# Changing a nanobody against a CDI immunity protein

The surface this nanobody covered combined a partly hydrophobic helical face with an acidic stretch of loop and strand. It belonged to a CDI immunity protein domain-containing protein from Pseudomonadota. All structures and binding outcomes here were computed, and none was measured in an experiment.

Target: MKNNIFLNLNKKSINNNHFVISIFFETIYQFETKDTLLECFKNITTTGHFGVIGAQYEKIDATRWIGDYEEVNGFEYIDKAPSIYFSVGDDFNPEELIIPINLAYHYFNIAISDFLIAHPEYQKKCKEIQKTYSQTNCSLHET

Starting nanobody: EVQLVESGGGVVQPGGSLRLSCVASRIIDMLLMTAWYRQTPGNQRDWLATIYVFGITRYADSVKGRFTVSRDNAKNTVYLQMNSLRPEDTALYYCRDSFNNYWGQGTLVTVSS

Numbering runs sequentially along each chain, without an antibody scheme, and residues are the binder's unless marked as the target's. Each step began from the parent, the best design so far.

## Step 1: p.Ile56Leu and p.Arg58Gln

For this binder, p.Ile56Leu with p.Arg58Gln was predicted to hinder binding severely. In CDR2, Ile56 had rested on target Ile23, while Arg58 had touched target Phe19 and formed a salt bridge with target Glu95. The variant could not be placed reliably. Losing the charge pair was a plausible cause, but neither change was tested alone.

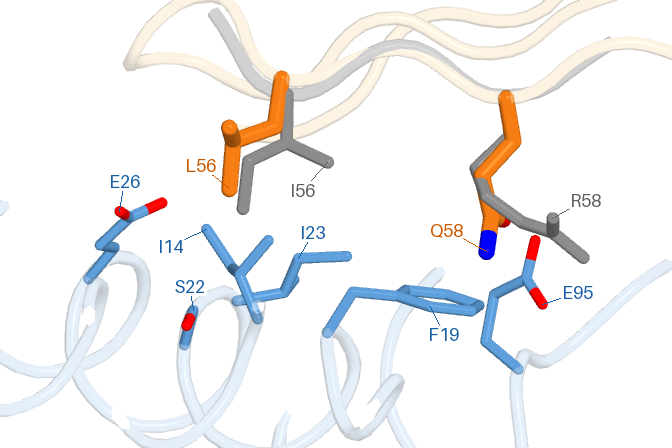
The p.Ile56Leu and p.Arg58Gln changes on the parent's pose, with old side chains gray, new ones orange, and target residues including Phe19, Ile23 and Glu95 blue. These views use one predicted model apiece and draw its polar contacts as dashes; only those that persist from model to model count as bonds in the text.

## Step 2: p.Leu32Met and p.Arg96Asn

Under p.Leu32Met and p.Arg96Asn, the modelled interface became much weaker. Leu32 in CDR1 had contacted target Phe31, and Arg96 in CDR3 had made a salt bridge with target Asp90. No dependable arrangement remained, perhaps because short, neutral asparagine could not replace that bridge.

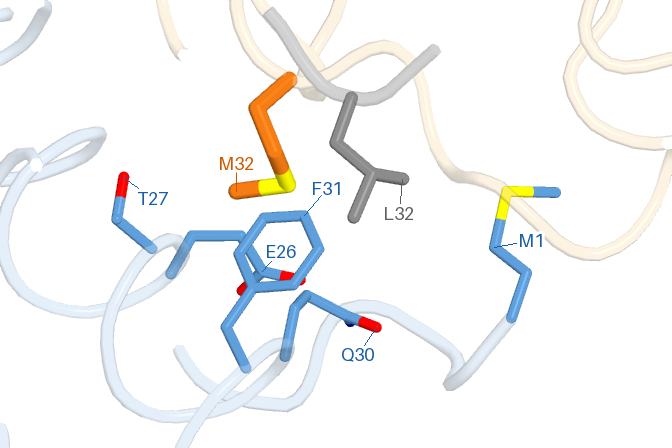
The p.Leu32Met change near target Gln30 and Phe31.

## Step 3: p.Tyr52Phe and p.Ser98Arg

The computed binding outlook for p.Tyr52Phe with p.Ser98Arg was strongly negative. Tyr52 had touched target Ile23 and hydrogen-bonded to target Glu95, while Ser98 had sat against target Asp90. The missing hydroxyl or arginine's bulk could have been responsible, but the variant's position was too uncertain to tell.

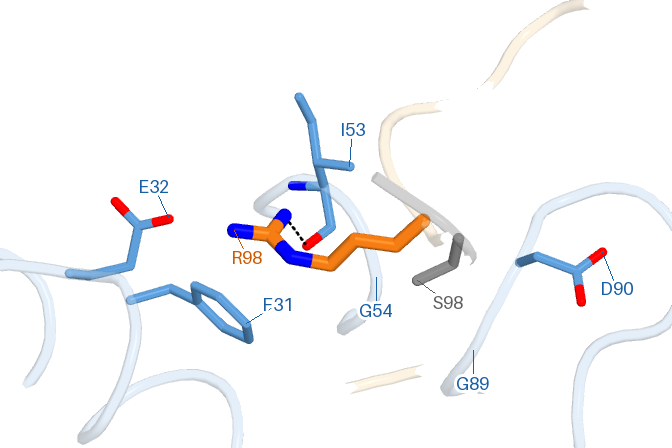
The p.Ser98Arg change near target Gly89 and Asp90.

## Step 4: p.Phe54Lys and p.Arg96Val

With p.Phe54Lys and p.Arg96Val, predicted binding fell far below the parent's. Phe54 had lain against the target's N-terminus, Glu26 and Gln30. The changes removed both that aromatic ring and the charge facing target Asp90, and no trustworthy complex emerged.

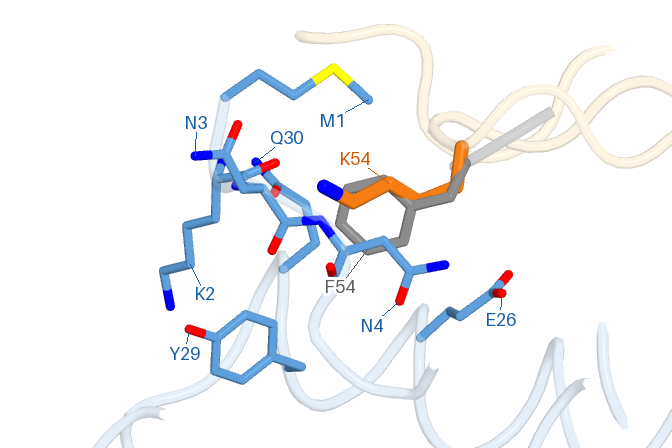
The p.Phe54Lys change on the parent's pose, near target Met1, Glu26 and Gln30.

## Step 5: p.Leu32Val and p.Tyr52Ile

Against this target, p.Leu32Val with p.Tyr52Ile was predicted to be highly unfavorable. The old side chains had reached target Phe31, Ile23 and Glu95. Their shorter, beta-branched replacements may have fitted poorly, though the new contacts could not be established.

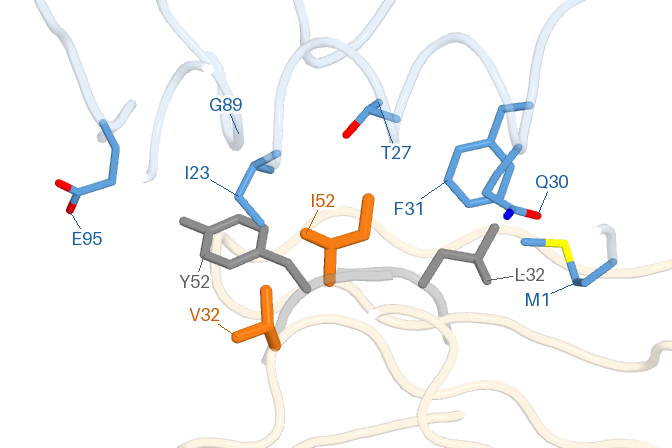
The p.Leu32Val and p.Tyr52Ile changes among target Ile23, Phe31 and Glu95.

## Step 6: p.Leu32Ser, p.Tyr52Ser and p.Arg96Lys

Together, p.Leu32Ser, p.Tyr52Ser and p.Arg96Lys greatly hindered modelled binding. The serines gave up hydrophobic surface that had met target Phe31 and Ile23, while lysine kept arginine's charge but lacked its broad hydrogen-bonding tip. Any of these might have left the placement unresolved. The starting design remained the parent.

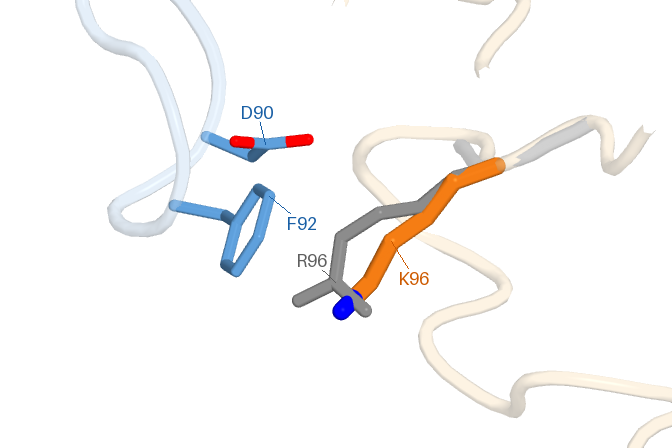
The p.Arg96Lys change on the parent's pose, beside target Asp90 and Phe92.

## Step 7: p.Asn101Gln

Under p.Asn101Gln, the predicted interface became stronger, and the change was carried forward. Asn101 in CDR3 had lacked a consistent partner, whereas glutamine just grazed target Asp91. Its extra reach may have helped, but so faint a contact explained little.

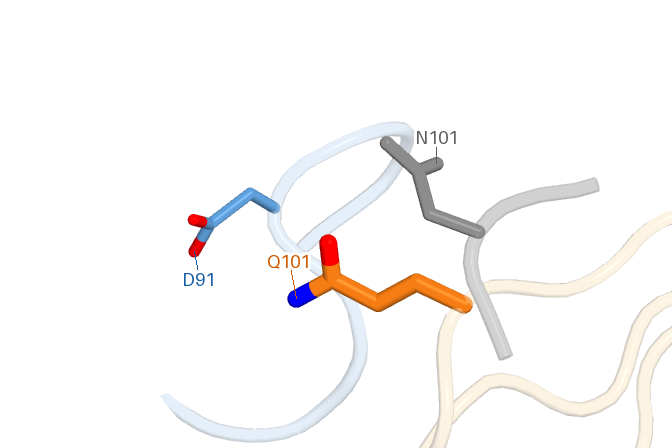
The p.Asn101Gln change beside target Asp91.

## Step 8: p.Ser98Ile and p.Asn100Arg

The computed binding outlook for p.Ser98Ile with p.Asn100Arg was positive, and both joined the parent. Ile98 kept serine's contact with target Asp90 and added target Gly89, which Met33 released. Position 100 made no lasting contact before or after. Isoleucine may have covered the loop better, or arginine may have complemented the acidic surface from a distance.

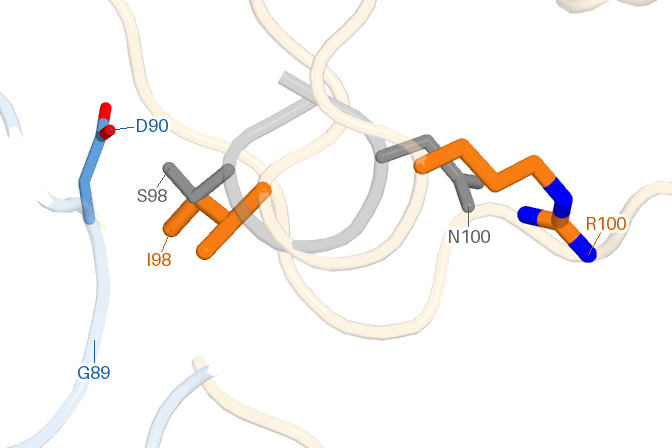
The p.Ser98Ile and p.Asn100Arg changes with target Gly89 and Asp90.

## Step 9: p.Met33Gln

With p.Met33Gln, the binder ranked alongside the parent in predicted binding, and the change was not kept. Met33 in CDR1 had leaned on target Thr27 and Phe31. Glutamine retained the ring contact and hydrogen-bonded to the threonine, perhaps only repaying the cost of taking its amide out of water.

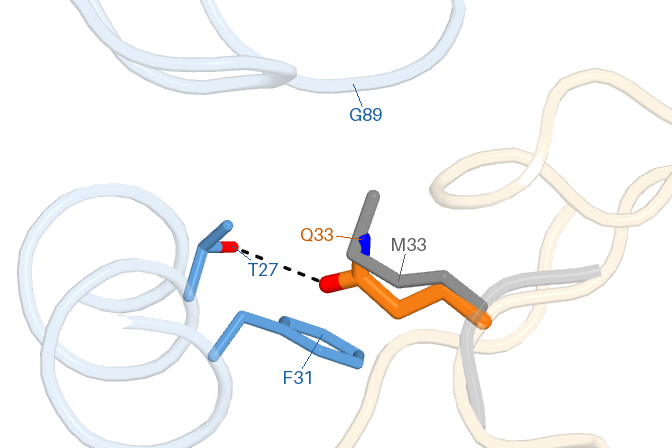
The p.Met33Gln change near target Thr27 and Phe31.

## Step 10: p.Phe99Leu

Against this target, p.Phe99Leu was computed to be unfavorable and was set aside. Phe99 in CDR3 had spanned target Phe31 and Ile53, whereas leucine met target Thr27 and Phe31. Met33 also lost target Phe31, suggesting that the smaller side chain loosened the local packing in this parent.

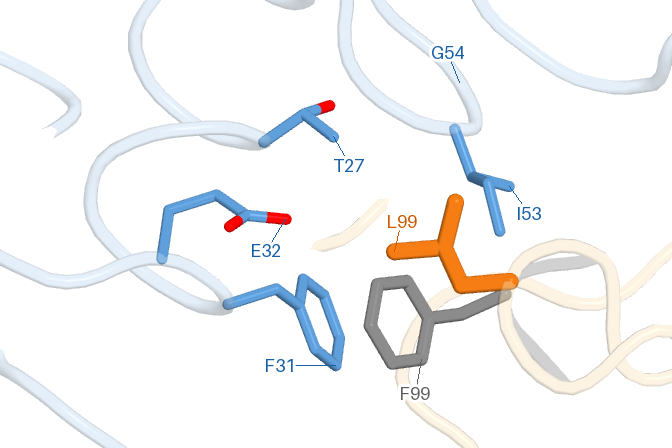
The p.Phe99Leu change among target Thr27, Phe31 and Ile53.

## Step 11: p.Ala35Asn, p.Phe54Met and p.Ile98Leu

For this binder, p.Ala35Asn, p.Phe54Met and p.Ile98Leu were predicted to hinder binding badly. Asn35 hydrogen-bonded to target Asp90, which alanine had only brushed, but the whole nanobody shifted. Position 54 left the target's N-terminus and Glu26 for its Ile23, and Leu98 kept target Gly89 while losing target Asp90. The new bond apparently could not offset the rearrangement.

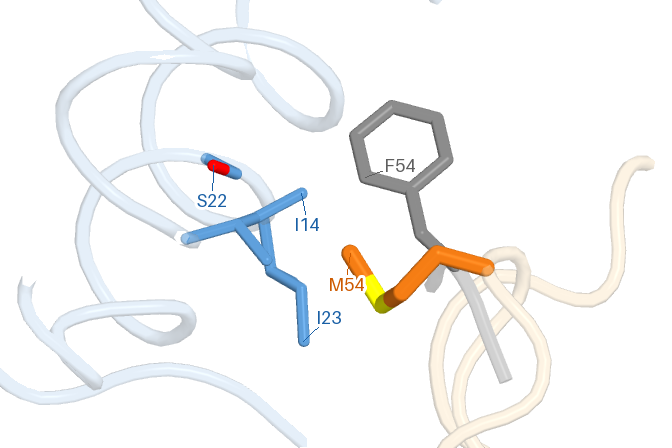
The p.Phe54Met change near target Ile14, Ser22 and Ile23, with the parent laid onto the new pose.

## Step 12: p.Phe54Leu, p.Ile56Tyr and p.Phe99Leu

Under p.Phe54Leu, p.Ile56Tyr and p.Phe99Leu, the modelled interface became stronger, and all three were carried forward. Leu54 gave up the target's N-terminus and lay against its Ser22 and Glu26. Where Ile56 had met only target Ile23, tyrosine also reached target Ile14 and Phe19. Leu99 again traded target Ile53 for target Thr27.

An aromatic ring spreading over hydrophobic helix residues offered a plausible explanation, though Tyr56 was never tested alone. Since p.Phe99Leu had fared worse by itself, the gain probably depended on one or both CDR2 changes.

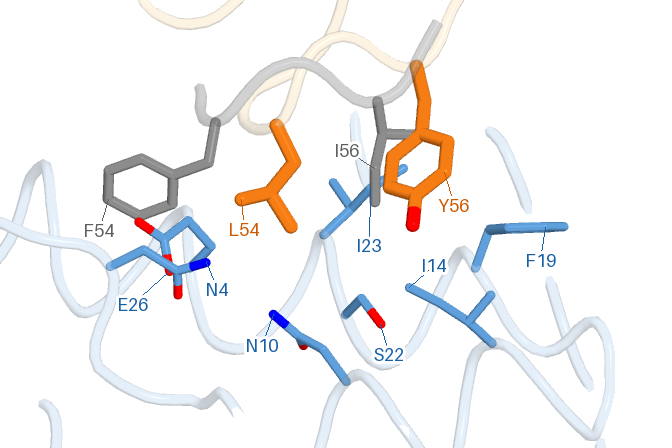
The p.Phe54Leu and p.Ile56Tyr changes among target Ile14, Phe19, Ser22, Ile23 and Glu26.

## Step 13: p.Ala35Glu

The predicted binding outlook for p.Ala35Glu was sharply negative. Ala35 had sat just within reach of target Asp90, and with glutamate the nanobody found no convincing placement. Charge repulsion was a likely cause, and crowding would also fit the earlier variant containing Asn35.

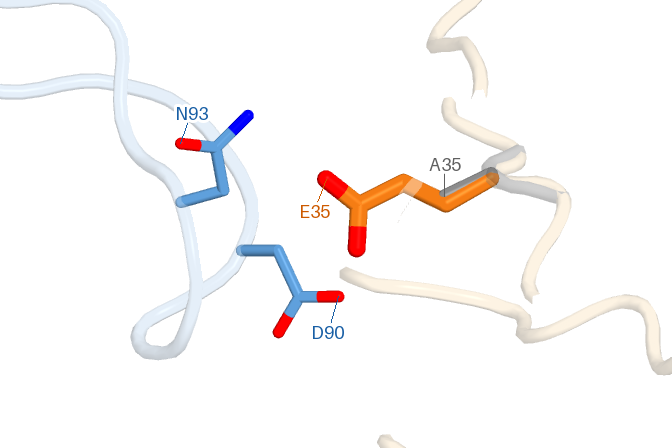
The p.Ala35Glu change on the parent's pose, near target Asp90 and Asn93.

## Step 14: p.Val53Pro

With p.Val53Pro, computed binding stayed level with the parent's, so valine remained. Val53 had touched target Ile23, Glu26 and Thr27, while proline touched only the glutamate. Either the lost contacts mattered little or a stiffer CDR2 may have compensated.

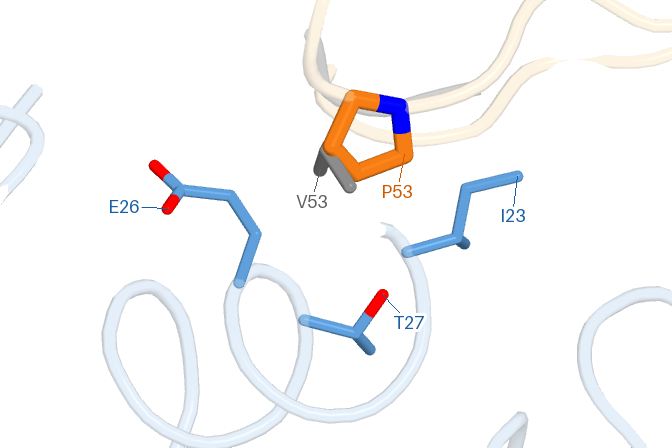
The p.Val53Pro change beside target Ile23, Glu26 and Thr27.

## Step 15: p.Tyr52Phe

Against this target, p.Tyr52Phe had essentially no predicted effect and was not adopted. Both rings contacted target Ile23, Val88 and Glu95, so the hydroxyl seemed dispensable here. That cast suspicion on p.Ser98Arg in step 3, although Tyr52 had made a hydrogen bond in that earlier parent.

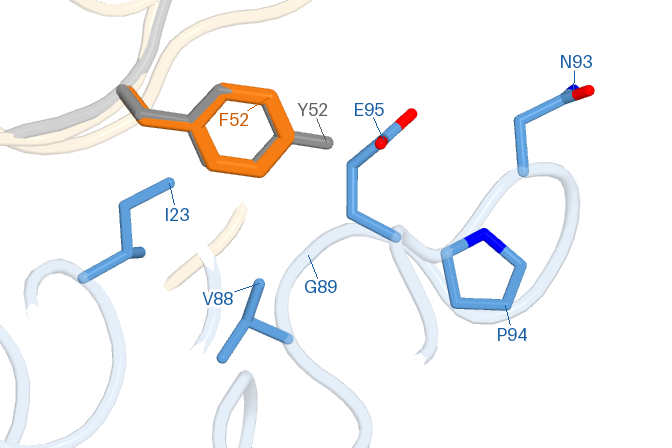
The p.Tyr52Phe change among target Ile23, Val88 and Glu95.

## Step 16: p.Arg58Lys

For this binder, p.Arg58Lys was modelled as binding-neutral, and arginine stayed. Lysine preserved the salt bridge with target Glu95, suggesting that positive charge mattered more than shape. The poor showing of step 1, with neutral glutamine here, agreed with that reading.

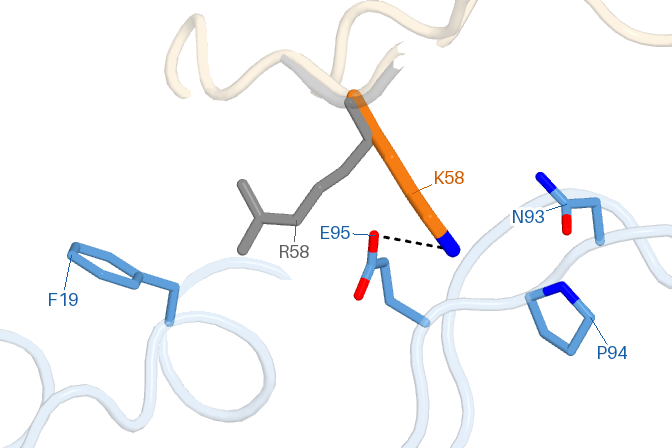
The p.Arg58Lys change near target Phe19 and Glu95.

## Step 17: p.Leu32Met

Under p.Leu32Met, the predicted interface became neither stronger nor weaker, and the parent stood. Methionine, similarly hydrophobic, covered target Gln30 and Phe31 as leucine had. This pointed toward p.Arg96Asn as the trouble in step 2, albeit in a different background.

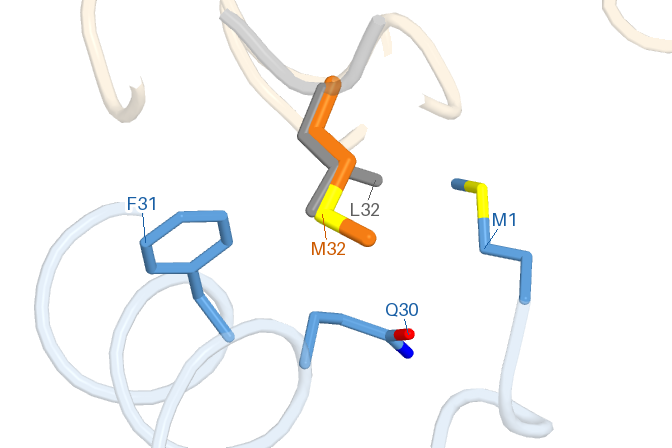
The p.Leu32Met change beside target Met1, Gln30 and Phe31.

## Step 18: p.Ile98Thr

The computed binding outlook for p.Ile98Thr was strongly negative. Threonine kept target Asp90 but lost target Gly89, and new polar links from Arg96 and Gln101 to target Asp91 did not rescue it. Both side chains are beta-branched, so isoleucine's larger nonpolar surface probably made the difference.

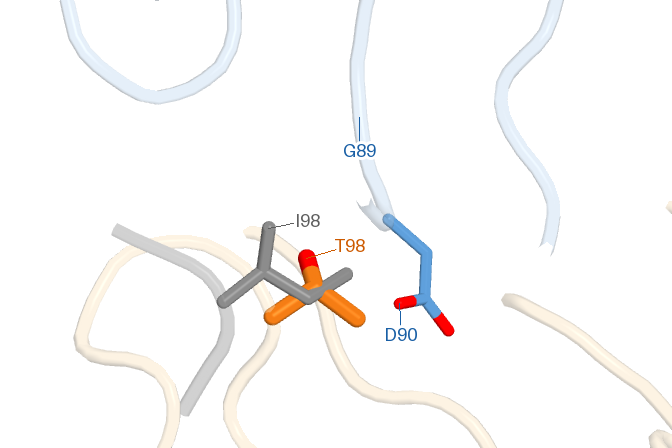
The p.Ile98Thr change beside target Gly89 and Asp90.

## What the predictions favored

The best design came from step 12 and far outranked the start in predicted binding, with a confidently modelled interface. It carried p.Phe54Leu, p.Ile56Tyr, p.Ser98Ile, p.Phe99Leu, p.Asn100Arg and p.Asn101Gln.

Final nanobody: EVQLVESGGGVVQPGGSLRLSCVASRIIDMLLMTAWYRQTPGNQRDWLATIYVLGYTRYADSVKGRFTVSRDNAKNTVYLQMNSLRPEDTALYYCRDILRQYWGQGTLVTVSS

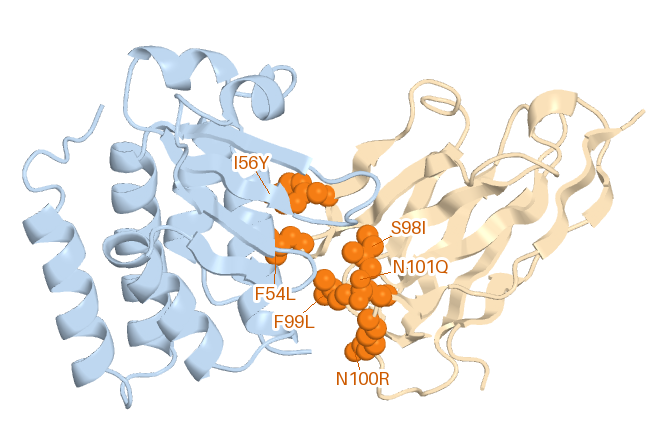
The final complex, with the target pale blue, the binder pale orange and side chains differing from the start as orange spheres.

Along the acidic stretch, the predictions favored positive charge with nonpolar packing beside it: Arg96 facing target Asp90, arginine or lysine at 58 facing target Glu95, and Ile98 over target Gly89 and Asp90. Framework residues Tyr37 and Trp103 met target Phe92 and Trp47 met target Asn93, though none was varied.

On the helices, they favored hydrophobic coverage: leucine or methionine at 32, an aromatic ring at 52, and Leu54 together with Tyr56. Positions 33 and 53 tolerated the substitutes tried, and glutamine beat asparagine at 101.

They disfavored an acid in place of small Ala35, threonine at 98, and Leu99 without the accompanying CDR2 changes. Every variant that replaced Arg96 also fared far worse, always alongside other changes, so the surroundings of target Asp90 looked like the place to treat most carefully.